Designing a minibinder against a Bacteroidota phosphotyrosine phosphatase

A tyrosine on a surface loop, offering both an aromatic face and a hydroxyl, is the most distinctive residue of the site considered here. It belongs to the target, the low molecular weight phosphotyrosine protein phosphatase from Bacteroidota, and the starting binder is a helical protein of 64 residues. All structures and changes in binding are computed, not measured.

Target sequence: MKILFVCLGNICRSPIAETVFNQLLAEKGLTEHYEIDSAGLDNYHEGELADPRMRRHAELHGYNITHRSRPIKPSDFNHFDLILGMDPSNIRELLSRASEANRHKIKLLGDYCQQHTVDAIPDPYLGVDKDFEYVIELVEDACAGLLLEIESNGEHTRS

Starting binder: SEFMRRVEARIIAVLASSGSRKEAVRRLYDLFLEIQEELERNGIDLAEEVSRLFQYFYRRNFGR

Folding the sequences together gives this model.
Amino acid sequence: MKILFVCLGNICRSPIAETVFNQLLAEKGLTEHYEIDSAGLDNYHEGELADPRMRRHAELHGYNITHRSRPIKPSDFNHFDLILGMDPSNIRELLSRASEANRHKIKLLGDYCQQHTVDAIPDPYLGVDKDFEYVIELVEDACAGLLLEIESNGEHTRS
Amino acid sequence: SEFMRRVEARIIAVLASSGSRKEAVRRLYDLFLEIQEELERNGIDLAEEVSRLFQYFYRRNFGR
Repeated sequence: MKILFVCLGNICRSPIAETVFNQLLAEKGLTEHYEIDSAGLDNYHEGELADPRMRRHAELHGYNITHRSRPIKPSDFNHFDLILGMDPSNIRELLSRASEANRHKIKLLGDYCQQHTVDAIPDPYLGVDKDFEYVIELVEDACAGLLLEIESNGEHTRS
Repeated sequence: SEFMRRVEARIIAVLASSGSRKEAVRRLYDLFLEIQEELERNGIDLAEEVSRLFQYFYRRNFGR
């Protein structure tokens, strides 16, 4: 299963989503069944580590974000099986770039939350500490719900 | 408050003086962090108000 997490800048929301999902996979012994990456709709931060505030809050929860920002590529739409945007504007932009054959791959990450009902994982960039904590809370919930849905659909058969 | 009026004026100045959208966003982000650090250094409890003000201008100028 190949999954791409996407936000605007690839320095806050999508890097933490990638990191949380990878850690969840490792905890469940599923890492070998997945390819996980993240990308940005903009190239403004290309090559940069995640936002220092996002990295600091992630570390408080035991996460180490190592991803460096990259823009999404045309080939990503064919390569990945699932492409997850953080908010409705991400979804609109992804759909505008995707071929008709690939549009079905584009989903909103927040829809997988099991303990929250949200329209978006909000951009914390102009926020304060509690906004970064809220992003992590939503991402943890959404990633757990996403993995549960994928594994219940039998895409990774276990004996 | 007078502090918040000064912050608003600085935001407007950044938006008015920037030559491109990318430059405006970068300068707005830099200004935001500068002000948040100033508030913390001086123990001023306005971080959320400043955040809301910046988000208002961001949406108005760069939102979809």

That tyrosine is the target's Y44, initially met by binder R26. Elsewhere, helices 2 and 3 of the binder gather around a second target loop bearing Y125 and L126. Each candidate is made from, and compared with, the best design so far, called the reference.

1. Q55F replaces a glutamine on binder helix 3 that only grazes target L126 and G127. Predicted binding falls far short of the reference's. The phenylalanine merely brushes L126, so a polar group is apparently traded for bulk that finds little to pack against.

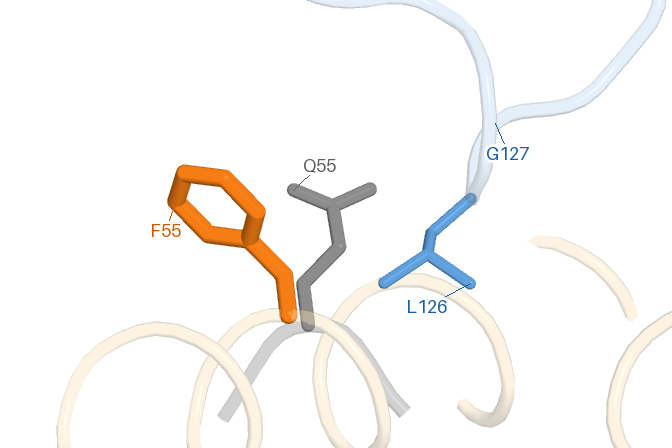
Q55F beside target L126 and G127, with the old side chain gray, the new one orange and target residues blue. Only one of the repeated predictions is pictured each time, with dashes for its possible hydrogen bonds; the discussion ignores those that don't recur across predictions.

2. F32H alters a helix 2 ring that rests on target L126 and G127. Following this edit, the target is expected to be bound far less well. The histidine stays against L126 and hydrogen-bonds to its backbone, but this probably cannot repay the loss of a larger, more hydrophobic ring beside a leucine.

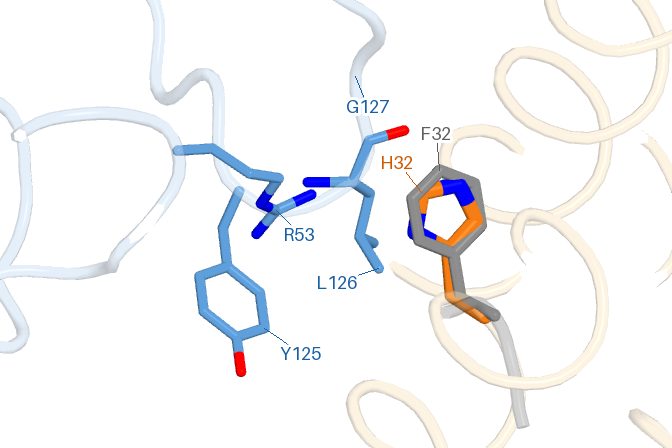
F32H with target R53, Y125, L126 and G127.

3. R26L exchanges the helix 2 arginine that packs against target Y44 and hydrogen-bonds to it. The candidate is predicted to bind more strongly and becomes the reference. Leucine keeps the packing without the hydrogen bond, while binder E48 stops packing against target K130. Nonpolar contact with the tyrosine seems sufficient in this setting.

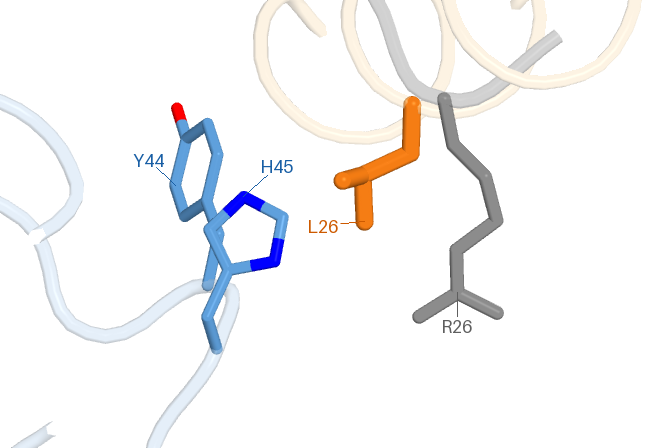
R26L with target Y44 and H45.

4. R21E+R52P+N61A changes binder R21, which skims target Y44 from helix 2, and two helix 3 residues with no lasting target contact. The candidate is computed to be a far weaker binder, and it cannot be placed reliably on the target. Proline may disrupt helix 3, although the three effects cannot be separated.

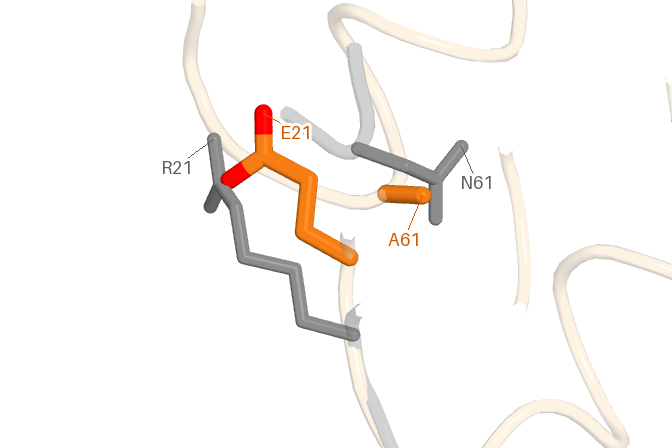
R21E and N61A laid onto the reference pose, with no target residue near enough to draw.

5. L26F+L33I+F54Y edits binder residues that lie against target Y44, R53 and L126, respectively. The prediction is that together they weaken binding greatly. F26 still meets Y44, but I33 only grazes R53 and Y125, and Y54 hardly reaches L126. Looser packing on both helices is a plausible cause.

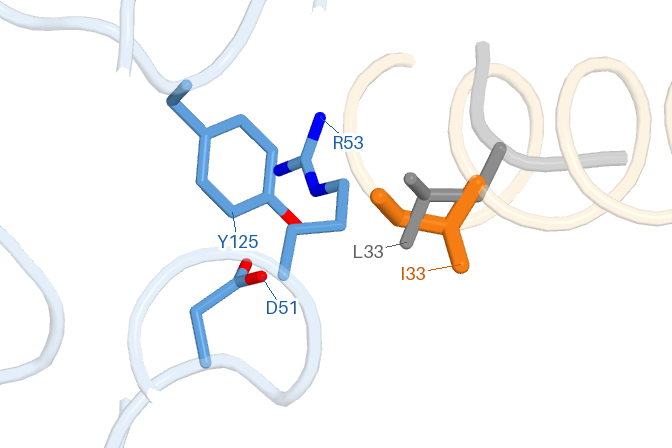
L33I with target D51, R53 and Y125.

6. D30Y replaces a helix 2 aspartate that has no consistent contact with the target. Modelled binding is higher, and the edit passes into the reference. The tyrosine hydrogen-bonds to target E48, whose negative charge an aspartate would tend to repel. Nearby, binder L26 gains packing with target H45, while binder Y29 gives up L126, settles against I11 and hydrogen-bonds to D51. The benefit may thus combine the new bond with better seating of helix 2.

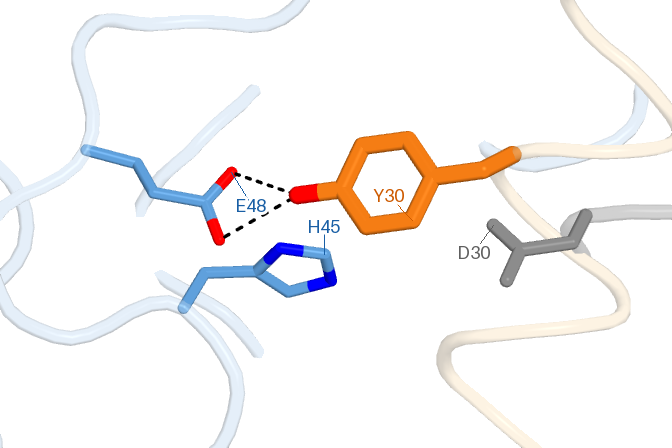
D30Y with target H45 and E48.

7. K22W enlarges a helix 2 lysine that lies against target Y44. The candidate trails the reference by a wide margin in predicted binding. Tryptophan also packs on Y44, but binder Y29 loses its packing with target D51, and binder F32 with R53. The rigid ring may unsettle the helix along its length.

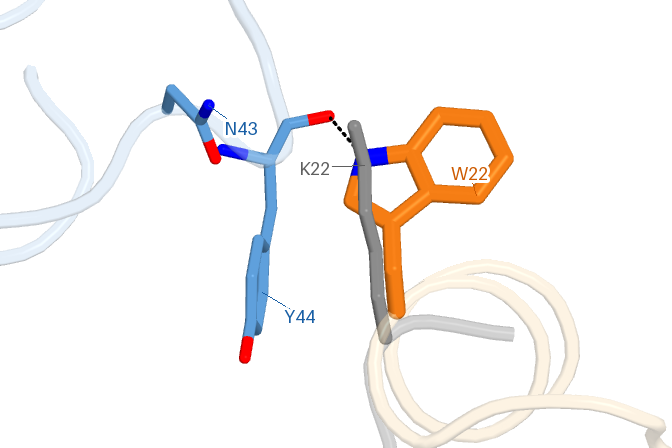
K22W with target N43 and Y44.

8. Y58P removes the helix 3 ring that covers target Y125 and L126. The target is then expected to be bound much more poorly, and no dependable arrangement of the complex emerges. Proline offers no aromatic surface and lacks the amide hydrogen that a helix uses, so both packing and fold may suffer.

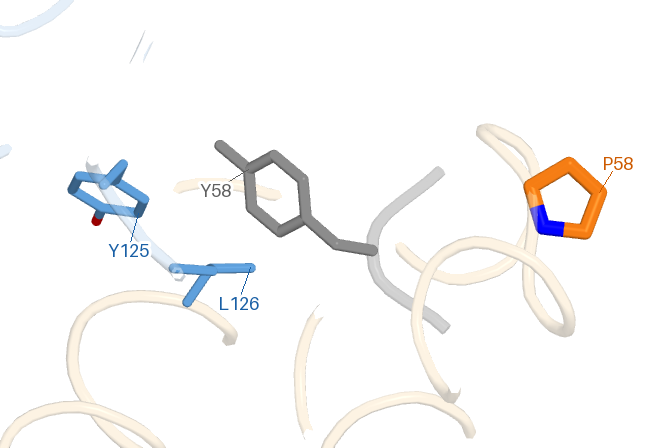
Y58P laid onto the reference pose, with target Y125 and L126.

9. L33I, now alone, alters the helix 2 leucine that packs against target P52 and R53. The candidate is predicted to bind less strongly than the reference. Isoleucine retains R53 but loses P52. Since the two side chains are isomers, shape is the likely explanation: branching next to the backbone seems to fit this surface less well.

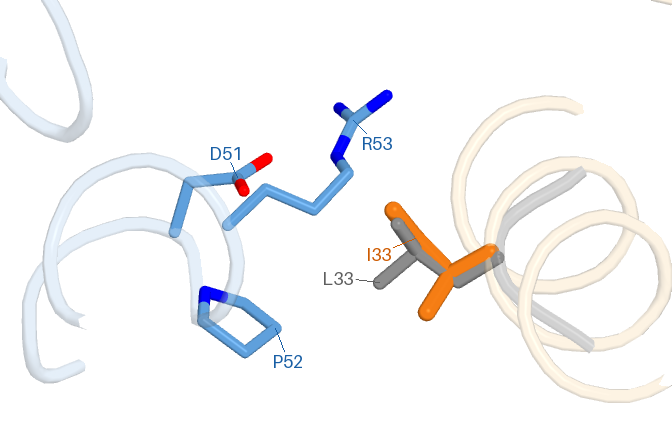
L33I with target D51, P52 and R53.

10. L33D puts a charge in place of the same leucine over target P52 and R53. The candidate is a much weaker binder in the prediction. Aspartate forms no salt bridge with R53 and only brushes Y125. The binder shifts, gaining a salt bridge from its R52 to target D131 and returning Y29 to L126, but V25, L26 and Y29 lose their packing with target Y44, H45 and I11, respectively. Nonpolar contact at position 33 appears to hold helix 2 in place.

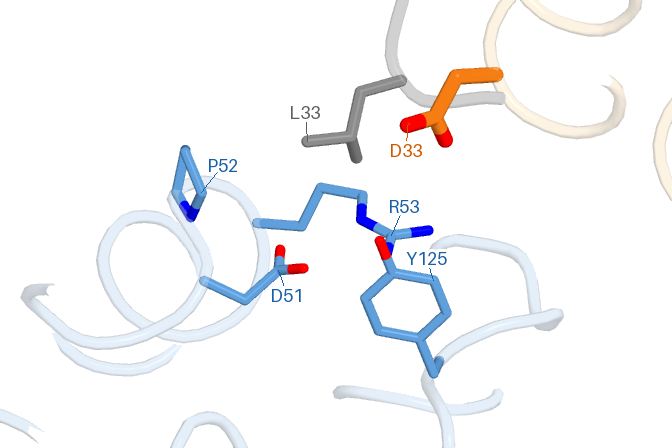
L33D with target D51, P52, R53 and Y125.

11. R21S+V25Y+L33R changes three helix 2 residues: R21 skims target Y44, V25 packs against it, and L33 rests on P52 and R53. The combination is expected to weaken binding severely, and it yields no trustworthy pose. Arginine could repel target R53, and tyrosine could crowd Y44, but neither effect is isolated.

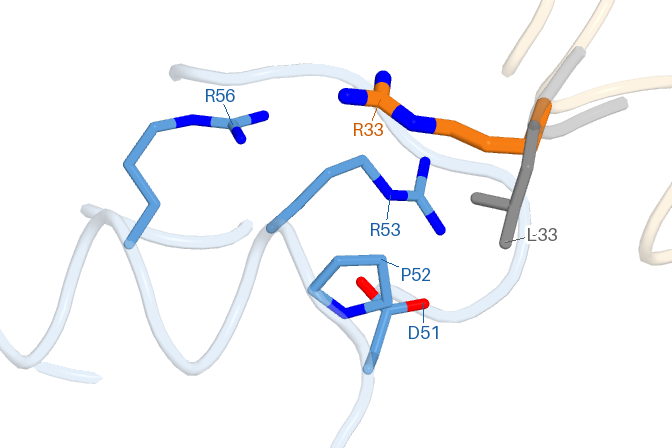
L33R laid onto the reference pose, with target D51, P52, R53 and R56.

12. R21E+L26R+S51A edits binder R21 at the edge of target Y44, L26 against Y44 and H45, and S51, which hydrogen-bonds from helix 3 to the L126 backbone. Computed binding is higher, and all three edits are carried forward. E21 packs against Y44 and hydrogen-bonds to it. The restored R26 packs there too, bonds to the Y44 backbone and forms a salt bridge with target E48. A51 only grazes L126 and V128, while the binder's terminal R64 gains contact with Y44.

No single edit can take the credit. Arginine may suit position 26 better now that the neighboring D30 no longer competes for its charge. E21 also appeared in candidate 4, whose failure therefore more likely reflects its other edits.

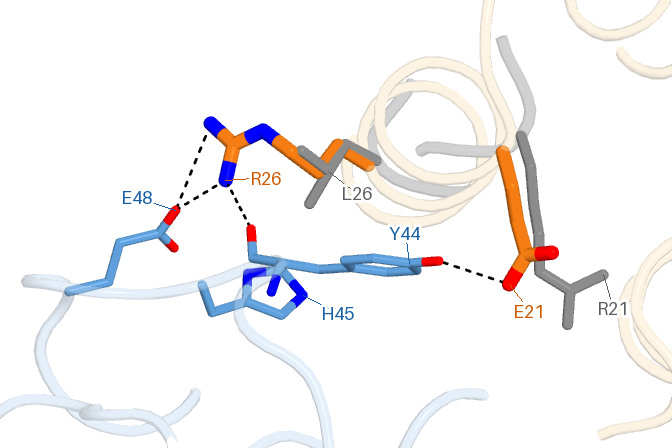
L26R and R21E with target Y44, H45 and E48.

13. K22N+E48L+Y58W replaces binder K22 on target Y44, binder E48, which packs against V128 and pairs with K130, and binder Y58 on Y125 and L126. Predicted binding lies far below the reference's, with no reliable placement of the binder. Leucine cannot keep the salt bridge, and the other edits resize packing residues; any of these could be responsible.

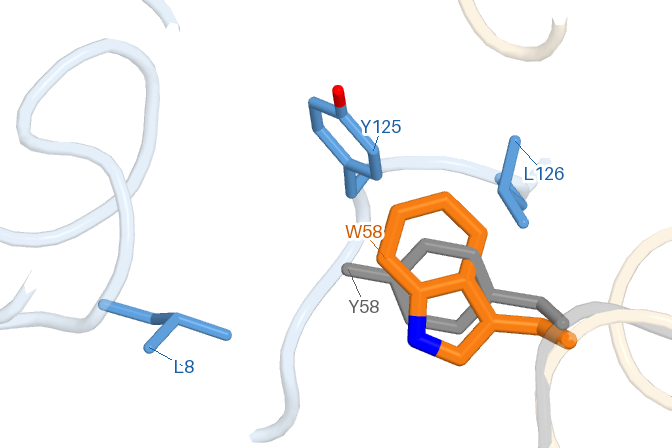
Y58W laid onto the reference pose, with target L8, Y125 and L126.

14. E21L+Y29F+F54M alters binder E21, bonded to target Y44, and F54, now only just touching L126. It also changes Y29, which sits among target I11, H45, D51 and Y125 and hydrogen-bonds to D51. After these edits the target should, by prediction, be bound far less well, and the pose is uncertain. Neither L21 nor F29 can make its predecessor's hydrogen bond, which may matter, though F54M could also contribute.

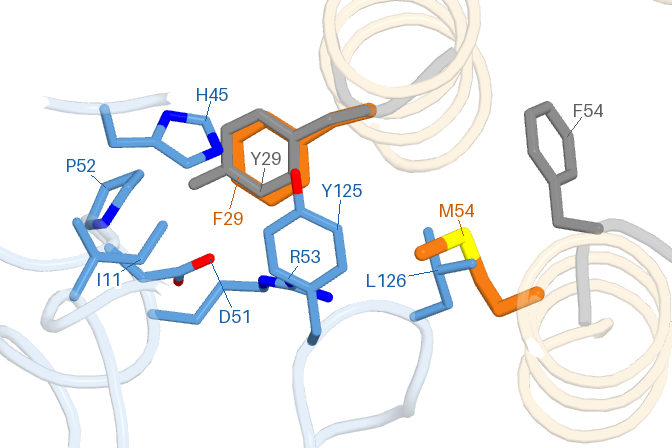
Y29F and F54M laid onto the reference pose, with target I11, H45, D51, P52, R53, Y125 and L126.

15. E21P+F32Y+A51S changes binder E21 at target Y44, F32 against L126, and A51, which lightly touches L126 and V128. The candidate is modelled as binding far less strongly. Y32 and S51 both hydrogen-bond to the backbone of the L126 loop, and the binder shifts, adding further polar contacts with target Y125 and D131. However, P21 keeps only packing with Y44, and R26 loses its hold on both Y44 and target E48. The gains on one side apparently fail to offset the losses on the other.

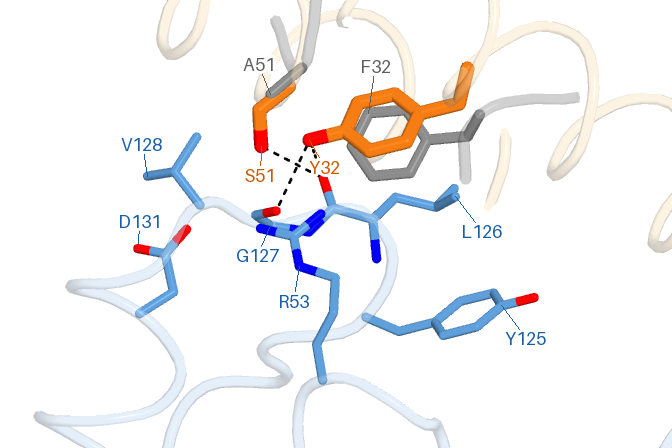
F32Y and A51S with target R53, Y125, L126, G127, V128 and D131.

16. A47R lengthens a helix 3 alanine that just reaches target V128. The candidate is predicted to be a far weaker binder. Arginine brushes V128 and D129 without forming a salt bridge, and these slight contacts do not explain so large a loss.

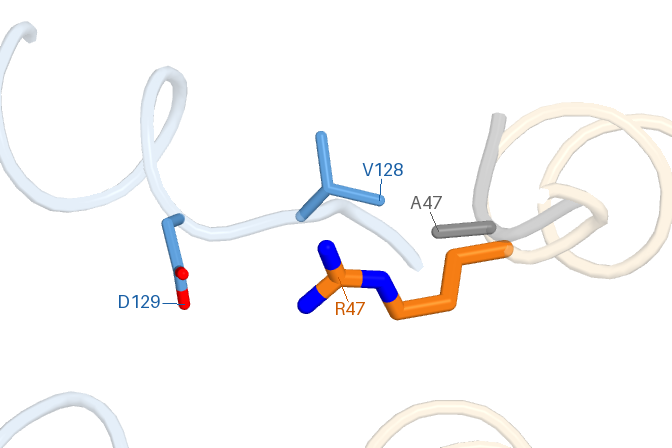
A47R with target V128 and D129.

17. K22R+F32M+E48P edits binder K22 on target Y44, F32 on L126, and binder E48, which meets V128 and K130. The expectation is that binding weakens sharply. R22 and M32 keep their packing partners, whereas P48 loses the salt bridge and hardly touches V128. That loss, with a proline in helix 3, is a plausible but unisolated cause.

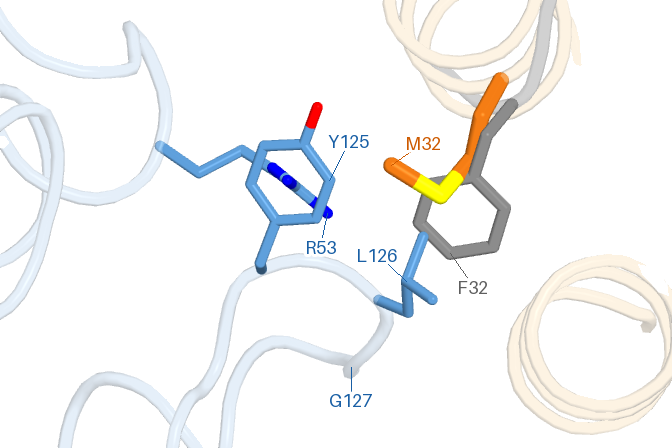
F32M with target R53, Y125, L126 and G127.

The best design overall is candidate 12, which has a confidently modelled interface and is predicted to bind far better than the starting binder. With position 26 back at arginine, its net edits are R21E+D30Y+S51A.

Final binder: SEFMRRVEARIIAVLASSGSEKEAVRRLYYLFLEIQEELERNGIDLAEEVARLFQYFYRRNFGR

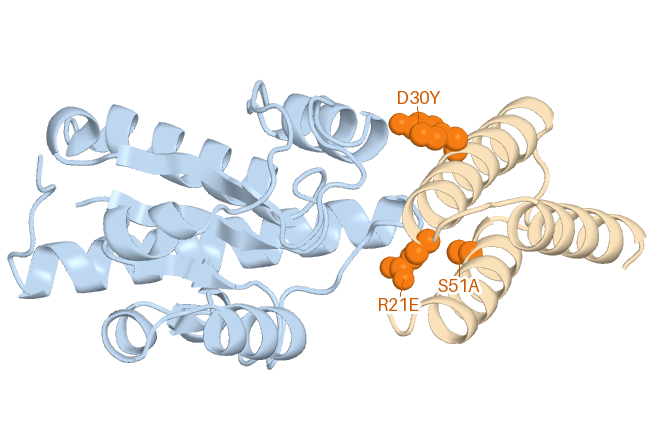
The final complex, with the target pale blue, the binder pale orange and side chains that differ from the start as orange spheres.

The predictions favor a binder that surrounds target Y44 while keeping hold of the L126 loop. Around Y44, binder E21 and R26 supply hydrogen bonds and packing, K22 and V25 add packing, and R64 also pairs with target D42. Position 26 accepts leucine or arginine, depending on context. The acidic target residues suit hydrogen-bond donors, with binder Y29 at D51 and binder Y30 and R26 at E48. Position 30 offers the clearest isolated gain that is retained.

Across the rest of the site, the predictions favor leucine at binder position 33 over target P52 and R53, phenylalanine at 32 against L126, and tyrosine at 58 over Y125 and L126. Glutamine at 55 ends up bonded to the L126 backbone, and alanine is preferred to arginine at 47. Glutamate at 48 pairs with target K130, although its importance is suggested only by combined edits.

The changes to avoid, on the same computed evidence, are bulky rings at binder positions 22 and 55, histidine at 32, and charge or branching near the backbone at 33. Every candidate with a new helical proline also fares poorly. Extra hydrogen bonds to the L126 loop appear to be no substitute for close packing and a well-seated helix 2.